Engineer: The target is lipoprotein NlpI from Marine Group I.

Target sequence: MSIDKGKSEGGEHDYSNDDELWALVDGFDDLPEDTSFEMAINYYDNALKIKPDHPVLLYRKGGFLCDADNYEEAIKIMDKILEIDSRYVDALFLKSKILSVIGKTEESKECKDRAEKMKEVLFCNQ

Starting minibinder: SEEEELKEKIKEAMEKFKETKQALNAGRGDSKELARELMKLYDEIRELLDEYIEKFGFSQAAYKLVDRFIRAIFQ

The two are predicted to dock like this:
Amino acid sequence: MSIDKGKSEGGEHDYSNDDELWALVDGFDDLPEDTSFEMAINYYDNALKIKPDHPVLLYRKGGFLCDADNYEEAIKIMDKILEIDSRYVDALFLKSKILSVIGKTEESKECKDRAEKMKEVLFCNQ
Amino acid sequence: SEEEELKEKIKEAMEKFKETKQALNAGRGDSKELARELMKLYDEIRELLDEYIEKFGFSQAAYKLVDRFIRAIFQ
Repeated sequence: MSIDKGKSEGGEHDYSNDDELWALVDGFDDLPEDTSFEMAINYYDNALKIKPDHPVLLYRKGGFLCDADNYEEAIKIMDKILEIDSRYVDALFLKSKILSVIGKTEESKECKDRAEKMKEVLFCNQ
Repeated sequence: SEEEELKEKIKEAMEKFKETKQALNAGRGDSKELARELMKLYDEIRELLDEYIEKFGFSQAAYKLVDRFIRAIFQ
């Protein structure tokens, strides 16, 4: 999730018309019903070769890392997303969830509070 | 079944989210109210997806719902 800051160059974090991105996301459906987390991560690693450091692809990889209990790696990816797109609300919520799971309750709360504020920025800045 | 009912509830919430976002982007209606509705639907969909995965586990069905939500957010 991202918010365009409304700068003179508008659209830097507008993923809506990126047909190549959405074709890569849709291609995941071609994987077998019993796709493992490892196979899913590998799929998104290959997609990232085509679109390096794309926040949506990073987010999907990070989600599968989290599902596979690779929390340290998932947090690193969430942080990388937020460096690229500081308004990526889903990455903040996932990071908060992971922090809670690993017992970092105060950091989790801070991260969730950031996510809630950014959600308002995302949907209320019209 | 409970699984199919929850899946349909998630899909309905996602359709409402897409419609509300479309109205907001087109400048139709009250933008503050539409933005509040979007935030409410965002939270609802996140919670329903968490419930779906908790009750029924990770699966291709769950992954497809997650991807559908990401698409609804970014189009």

All structures and binding effects discussed here are computed predictions, not measurements.

What does Phe74Tyr, in the binder's third helix, do?

Analyst: It is predicted to leave binding about unchanged, so the starting design stays. Both rings lie against the target's Tyr15, Trp22 and Tyr88. Tyrosine adds hydrogen bonds to Asp90 and the Ser16 backbone but leaves Met1 and Val56, apparently an even trade.

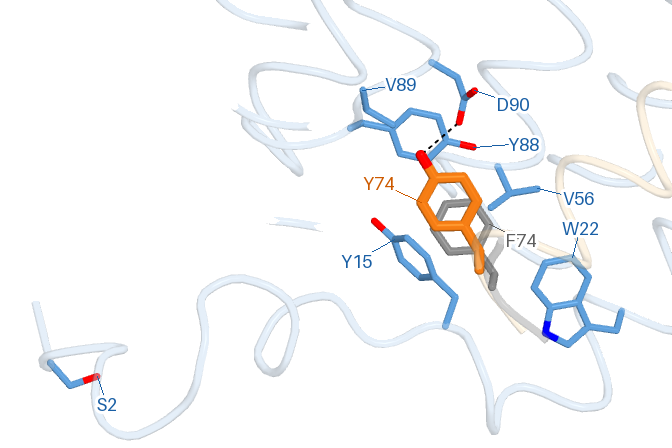
Phe74Tyr near the target's Tyr15, Trp22, Tyr88 and Asp90, with the old side chain gray, the new one orange and target residues blue. Here and below, any dashes link polar atoms that lie close in one sampled model; only those that persist from model to model count as bonds in the text.

Engineer: And Gln60Arg, in the same helix?

Analyst: It performs much the same in silico and is not kept. Like glutamine, arginine touches the target's Glu33 and hydrogen-bonds to the backbone of Leu31 and Pro32. It also bonds to the Asp29 backbone, while the binder's Tyr63 loses the target's Phe28.

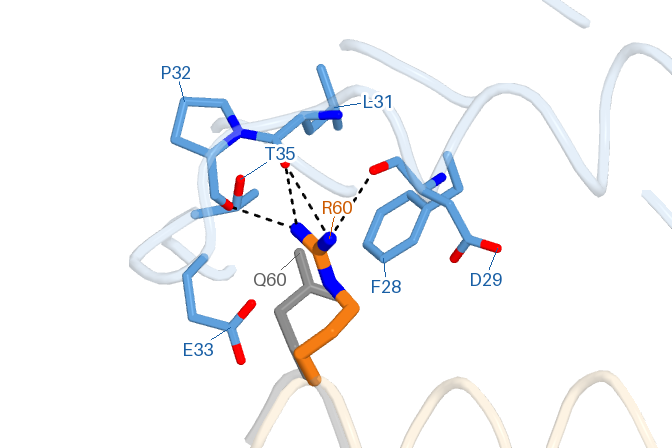
Gln60Arg with the target's Asp29, Leu31, Pro32 and Glu33.

Engineer: What about Phe58Leu, Arg71Gln, Ile73Ala and Phe74Tyr together?

Analyst: That is expected to be a far weaker binder. Gln71 has a hydrogen bond to the target's Asp26 where arginine had a salt bridge. Tyr74 loses the target's Trp22, and the binder's Ile70 loses both Trp22 and Arg60. Tyr74 was tolerated alone, so the other replacements or the combination probably explain the drop.

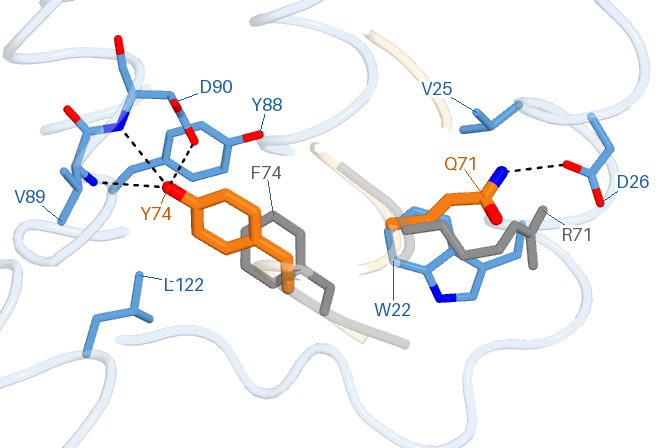
Phe74Tyr and Arg71Gln with the target's Trp22, Asp26, Tyr88 and Asp90.

Engineer: How does Gln60Met fare?

Analyst: It is predicted to improve binding and becomes the running best. Glutamine's hydrogen bonds to the target backbone go, and methionine settles against the target's Phe28, Leu31, Glu33 and Thr35. The binder's Tyr63 also reaches the target's Phe37. A long, flexible, nonpolar side chain seems to suit this partly hydrophobic patch.

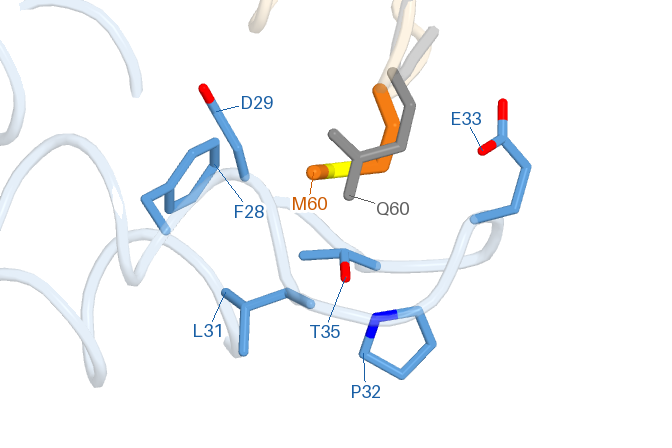
Gln60Met with the target's Phe28, Leu31, Glu33 and Thr35.

Engineer: What happens with Phe74Ser?

Analyst: It underperforms the running best in silico. Serine still touches the target's Trp22 and forms backbone hydrogen bonds with Tyr15 and Ser16, but the ring's packing against Tyr15, Val56, Tyr88 and the start of the target chain disappears. It is probably too small for this aromatic site.

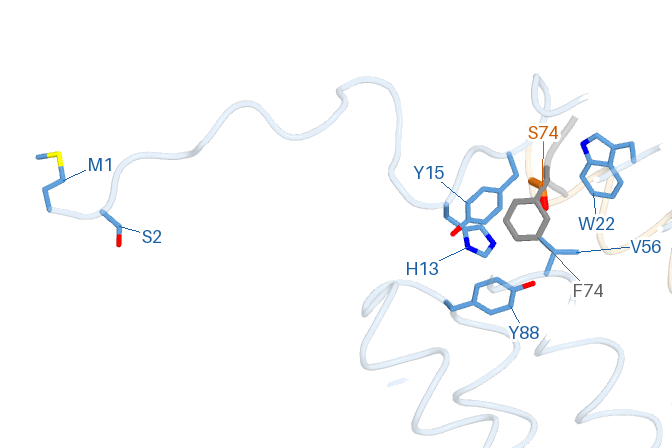
Phe74Ser with the target's Tyr15, Trp22, Val56 and Tyr88.

Engineer: And Asp67Asn, in the binder's third helix?

Analyst: No real change in binding is expected, and it is set aside. The aspartate has a salt bridge to the target's Arg60 but sits near the negative Asp29. Neutral asparagine hydrogen-bonds to both and stays against Val25. Losing an attraction along with a repulsion may simply cancel out.

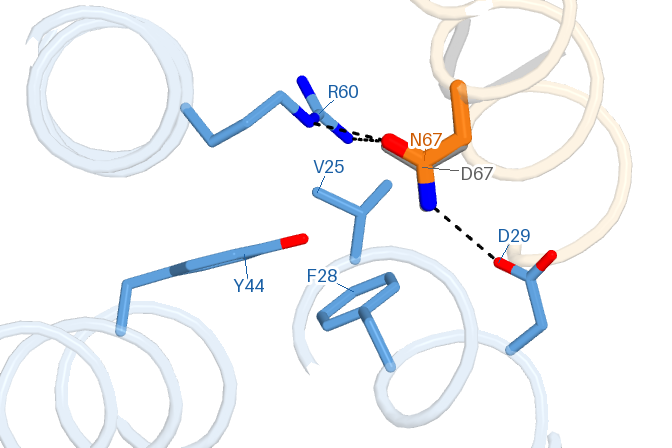
Asp67Asn with the target's Val25, Asp29 and Arg60.

Engineer: What of Phe17Met, Phe58Ile, Asp67Glu and Phe74Pro?

Analyst: Together they are predicted to impair binding severely. Met17 loses phenylalanine's contact with the target's Phe123. Glu67 loses the bridge to the target's Arg60 and lies near the negative Asp26 and Asp29. Pro74 leaves the aromatic site for Phe123, and proline can also distort a helix. Any of these could contribute.

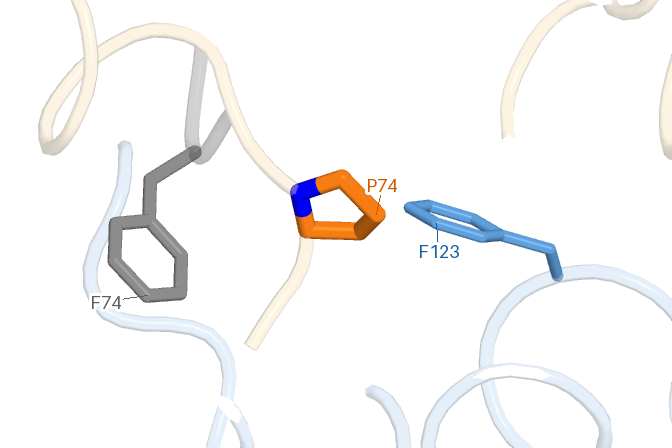
Phe74Pro with the target's Phe123, the old binder laid onto the new pose.

Engineer: Suppose the replacements are Ala35Met, Phe58Ile, Lys64Glu and Arg71Glu?

Analyst: They are expected to hurt badly. Met35, in the second helix, adds contact with the target's Phe123, but Ile58 loses Phe37. Glu64 puts a negative charge beside the target's Asp29, and Glu71 gives up arginine's contacts with Trp22 and Asp26. Reversing charges against an acidic surface is a plausible cause, though not an isolated one.

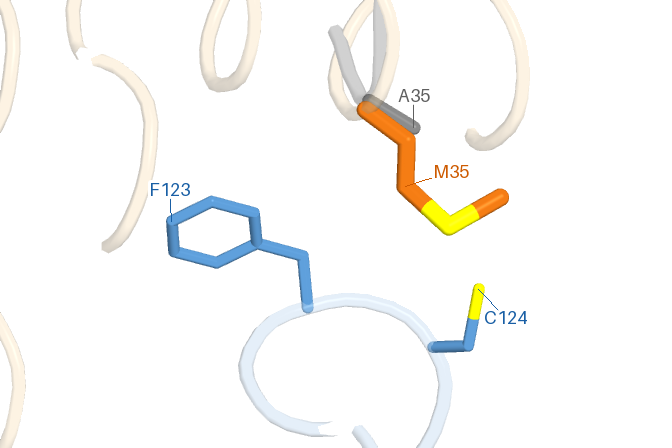
Ala35Met with the target's Phe123 and Cys124, the old binder laid onto the new pose.

Engineer: What about Leu38Ile, Met39Arg, Tyr42Gln and Asp43Ala, all in the second helix?

Analyst: This variant underperforms by a wide margin in silico, and its position on the target is too uncertain to read new contacts. The original Leu38, Met39 and Tyr42 cluster around the target's Phe123. Tyr42 also touches Phe93 and hydrogen-bonds to Asp90, while the binder's Asp43 pairs with Lys119. Making this largely nonpolar cluster polar may undo an anchor.

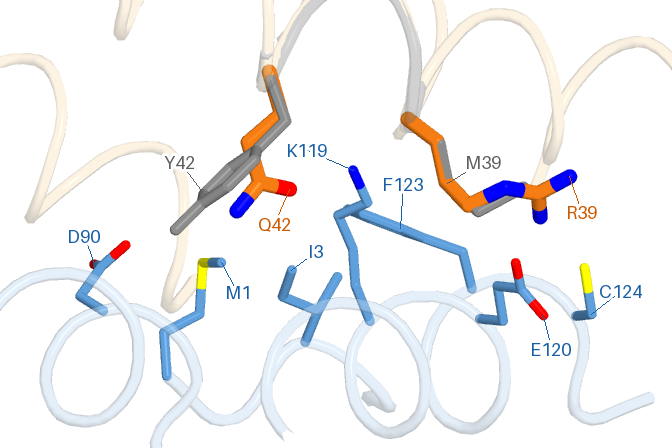
Tyr42Gln and Met39Arg with the target's Asp90, Lys119 and Phe123, the variant laid onto the earlier design's pose.

Engineer: And Leu38Met, Lys64Met, Asp67Leu and Ile70Phe?

Analyst: A much weaker binder is expected, again with no reliable placement. Nonpolar side chains replace the charges that faced the target's Asp29 and Arg60, and a bulky ring replaces the isoleucine nestled against Trp22, Tyr59 and Arg60. Unpartnered charges or crowding could be responsible, but that is inference from the old contacts.

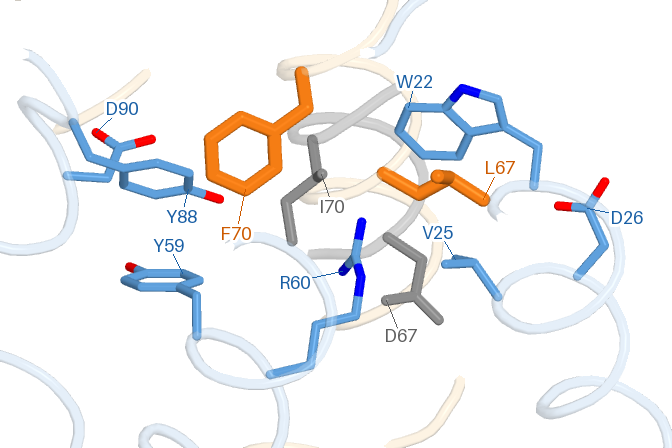
Ile70Phe and Asp67Leu with the target's Trp22, Val25, Tyr59 and Arg60.

Engineer: How does Met60Leu compare?

Analyst: It is predicted to impair binding, so methionine stays. Leucine keeps the target's Phe28 and Glu33 but misses Leu31 and Thr35, and the binder's Tyr63 loses Phe37. Being hydrophobic seems insufficient here, and methionine's longer, unbranched shape probably fits better.

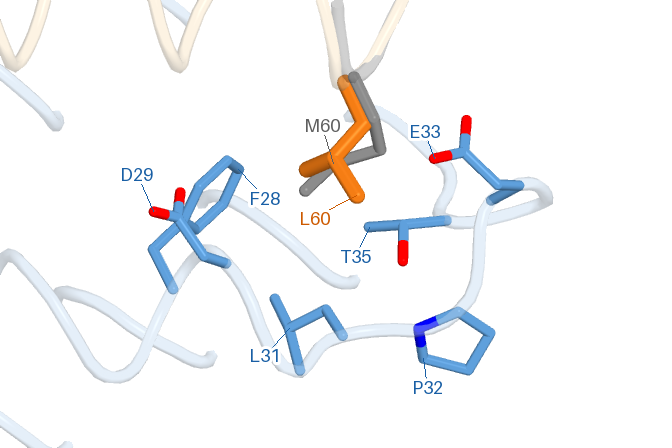
Met60Leu with the target's Phe28, Leu31, Glu33 and Thr35.

Engineer: What do Met39Val, Phe58Ala, Val66Ile and Arg71Lys do?

Analyst: They are expected to make little difference and are not carried forward. Val39 keeps the target's Lys119 and Phe123 while losing Glu120 and Cys124. Ala58 only grazes Phe37 and Asp67 on the target, as Ile66 does Arg60. Lys71 preserves the Trp22 contact and Asp26 salt bridge. The lost packing may be dispensable, or offset within the set.

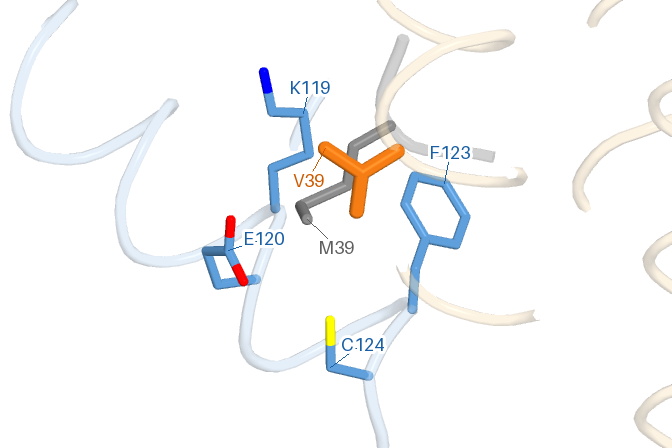
Met39Val with the target's Lys119, Glu120, Phe123 and Cys124.

Engineer: And Phe74His?

Analyst: It comes out level in silico, so phenylalanine remains. Histidine holds the target's Tyr15, Trp22 and Tyr88, loses Val56 and the start of the chain, and hydrogen-bonds to Asp90 and the Ser16 backbone. This resembles tyrosine, suggesting that having an aromatic ring matters more than which one.

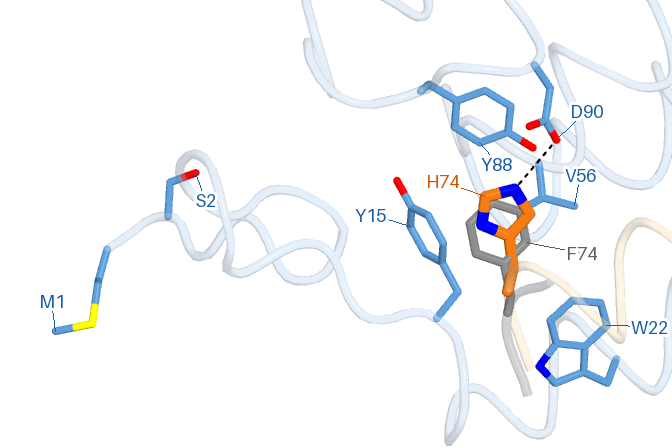
Phe74His with the target's Tyr15, Trp22, Tyr88 and Asp90.

Engineer: What about Arg36Glu, Ile53Lys, Asp67Asn and Arg71Lys?

Analyst: The set is predicted to improve binding, and all four join Met60 in the running best. Lys53, in the second helix, makes a salt bridge with the target's Asp67 where isoleucine had no lasting contact. The binder's Asn67 hydrogen-bonds to the target's Asp29, Arg60 and Val25 backbone. Lys71 keeps Trp22 and Asp26 and adds Val25. Position 36 stays off the interface. The new bridge is an appealing explanation, especially as Asn67 alone was neutral, but no step isolates it.

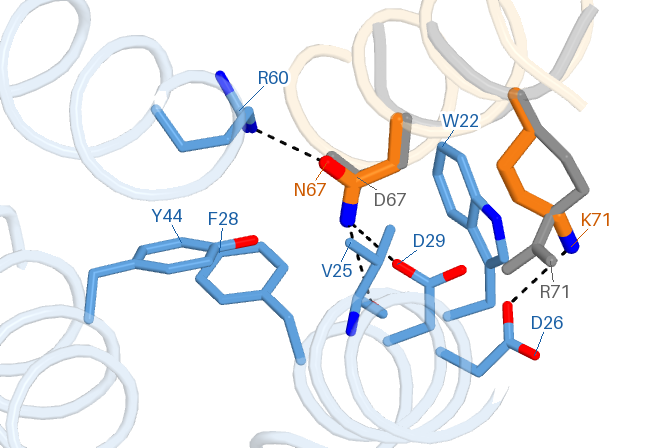
Asp67Asn and Arg71Lys with the target's Trp22, Val25, Asp26, Asp29 and Arg60.

Engineer: What does Leu24Lys do, in the first helix?

Analyst: Predicted binding hardly moves, and it is not adopted. Leucine has no persistent target contact in the running best, while lysine hydrogen-bonds to the backbone of the target's Phe123. Such a peripheral bond may gain little over bonding to water.

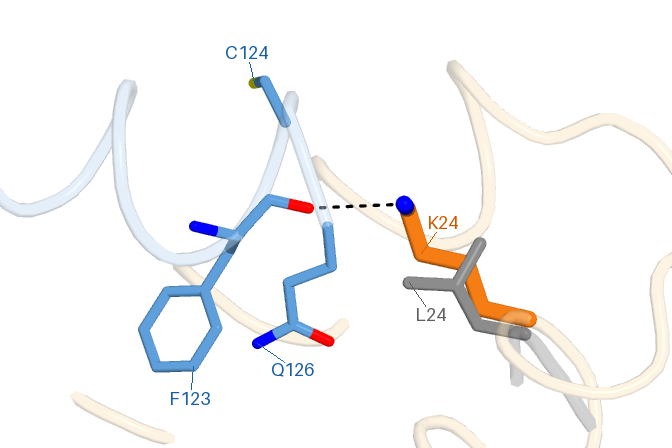
Leu24Lys with the target's Phe123, Cys124 and Gln126.

Engineer: And Lys11Leu, in that same helix?

Analyst: It is expected neither to help nor to hurt, so lysine stays. Neither side chain makes lasting contact with the target, which fits the lack of effect.

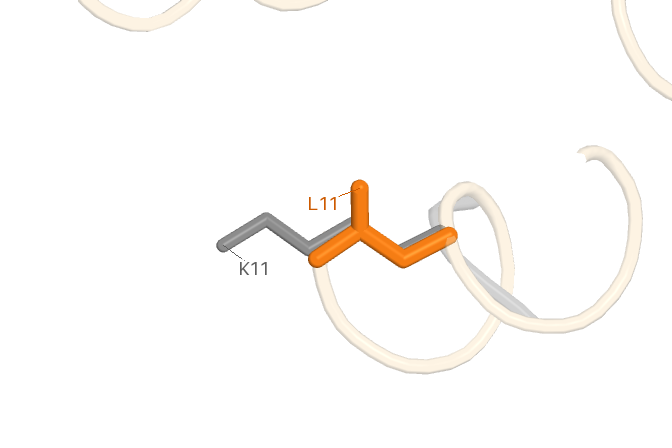
Lys11Leu, with no target residue close enough to be drawn.

Engineer: How about Arg46Gln, Met60Leu, Lys71Arg and Phe74Tyr?

Analyst: That variant underperforms in silico and is dropped. Gln46 loses arginine's contact with the target's Phe93, and Leu60 misses Thr35. Arg71 forms salt bridges with both Asp26 and Asp29, and Tyr74 again trades Val56 for Asp90. Leu60 was unfavorable alone, making it a suspect, though the others may contribute.

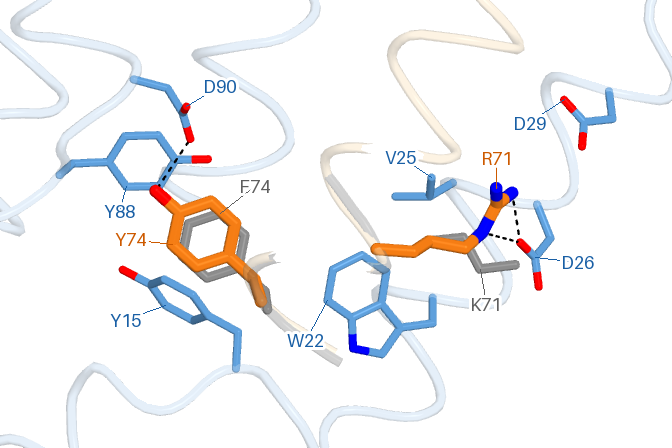
Phe74Tyr and Lys71Arg with the target's Trp22, Asp26, Asp29 and Asp90.

Engineer: Which design is best overall?

Analyst: The one carrying Arg36Glu, Ile53Lys, Gln60Met, Asp67Asn and Arg71Lys. It is expected to be a far stronger binder than the start, and its interface is predicted with confidence.

Final sequence: SEEEELKEKIKEAMEKFKETKQALNAGRGDSKELAEELMKLYDEIRELLDEYKEKFGFSMAAYKLVNRFIKAIFQ

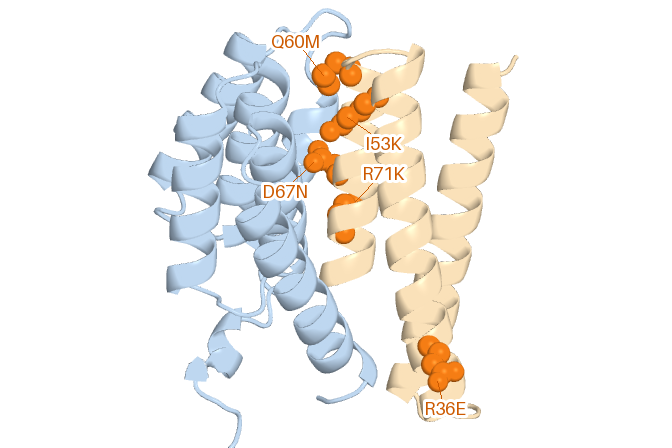
The whole final complex, with the target pale blue, the binder pale orange and side chains that differ from the start as orange spheres.

Engineer: So what does this target want from a binder?

Analyst: The predictions favor hydrophobic anchors on the second and third helices, with matched polar groups around them. On the third, binder position 60 does best with methionine, against the target's Phe28 and Leu31. Position 74 needs an aromatic ring among the target's Tyr15, Trp22 and Tyr88, with phenylalanine, tyrosine and histidine about equal. The binder's Tyr63 and Ile70 supply the packing in between.

On the second helix, the binder's Leu38, Met39 and Tyr42 surround the target's Phe123, joined by Phe17 from the first, although valine at 39 was tolerated in one combination.

The favored designs have positive side chains at binder positions 64 and 71, facing the target's Asp29 and Asp26, and the best adds lysine at 53, facing the target's Asp67. Binder position 67 accepts asparagine or aspartate beside the target's Arg60.

The predictions argue against serine at 74 and leucine at 60. On evidence from combined replacements only, they also disfavor proline at 74, glutamate at 64, 67 or 71, leucine at 67 with a bulky ring at 70, and making the binder's cluster around Phe123 polar.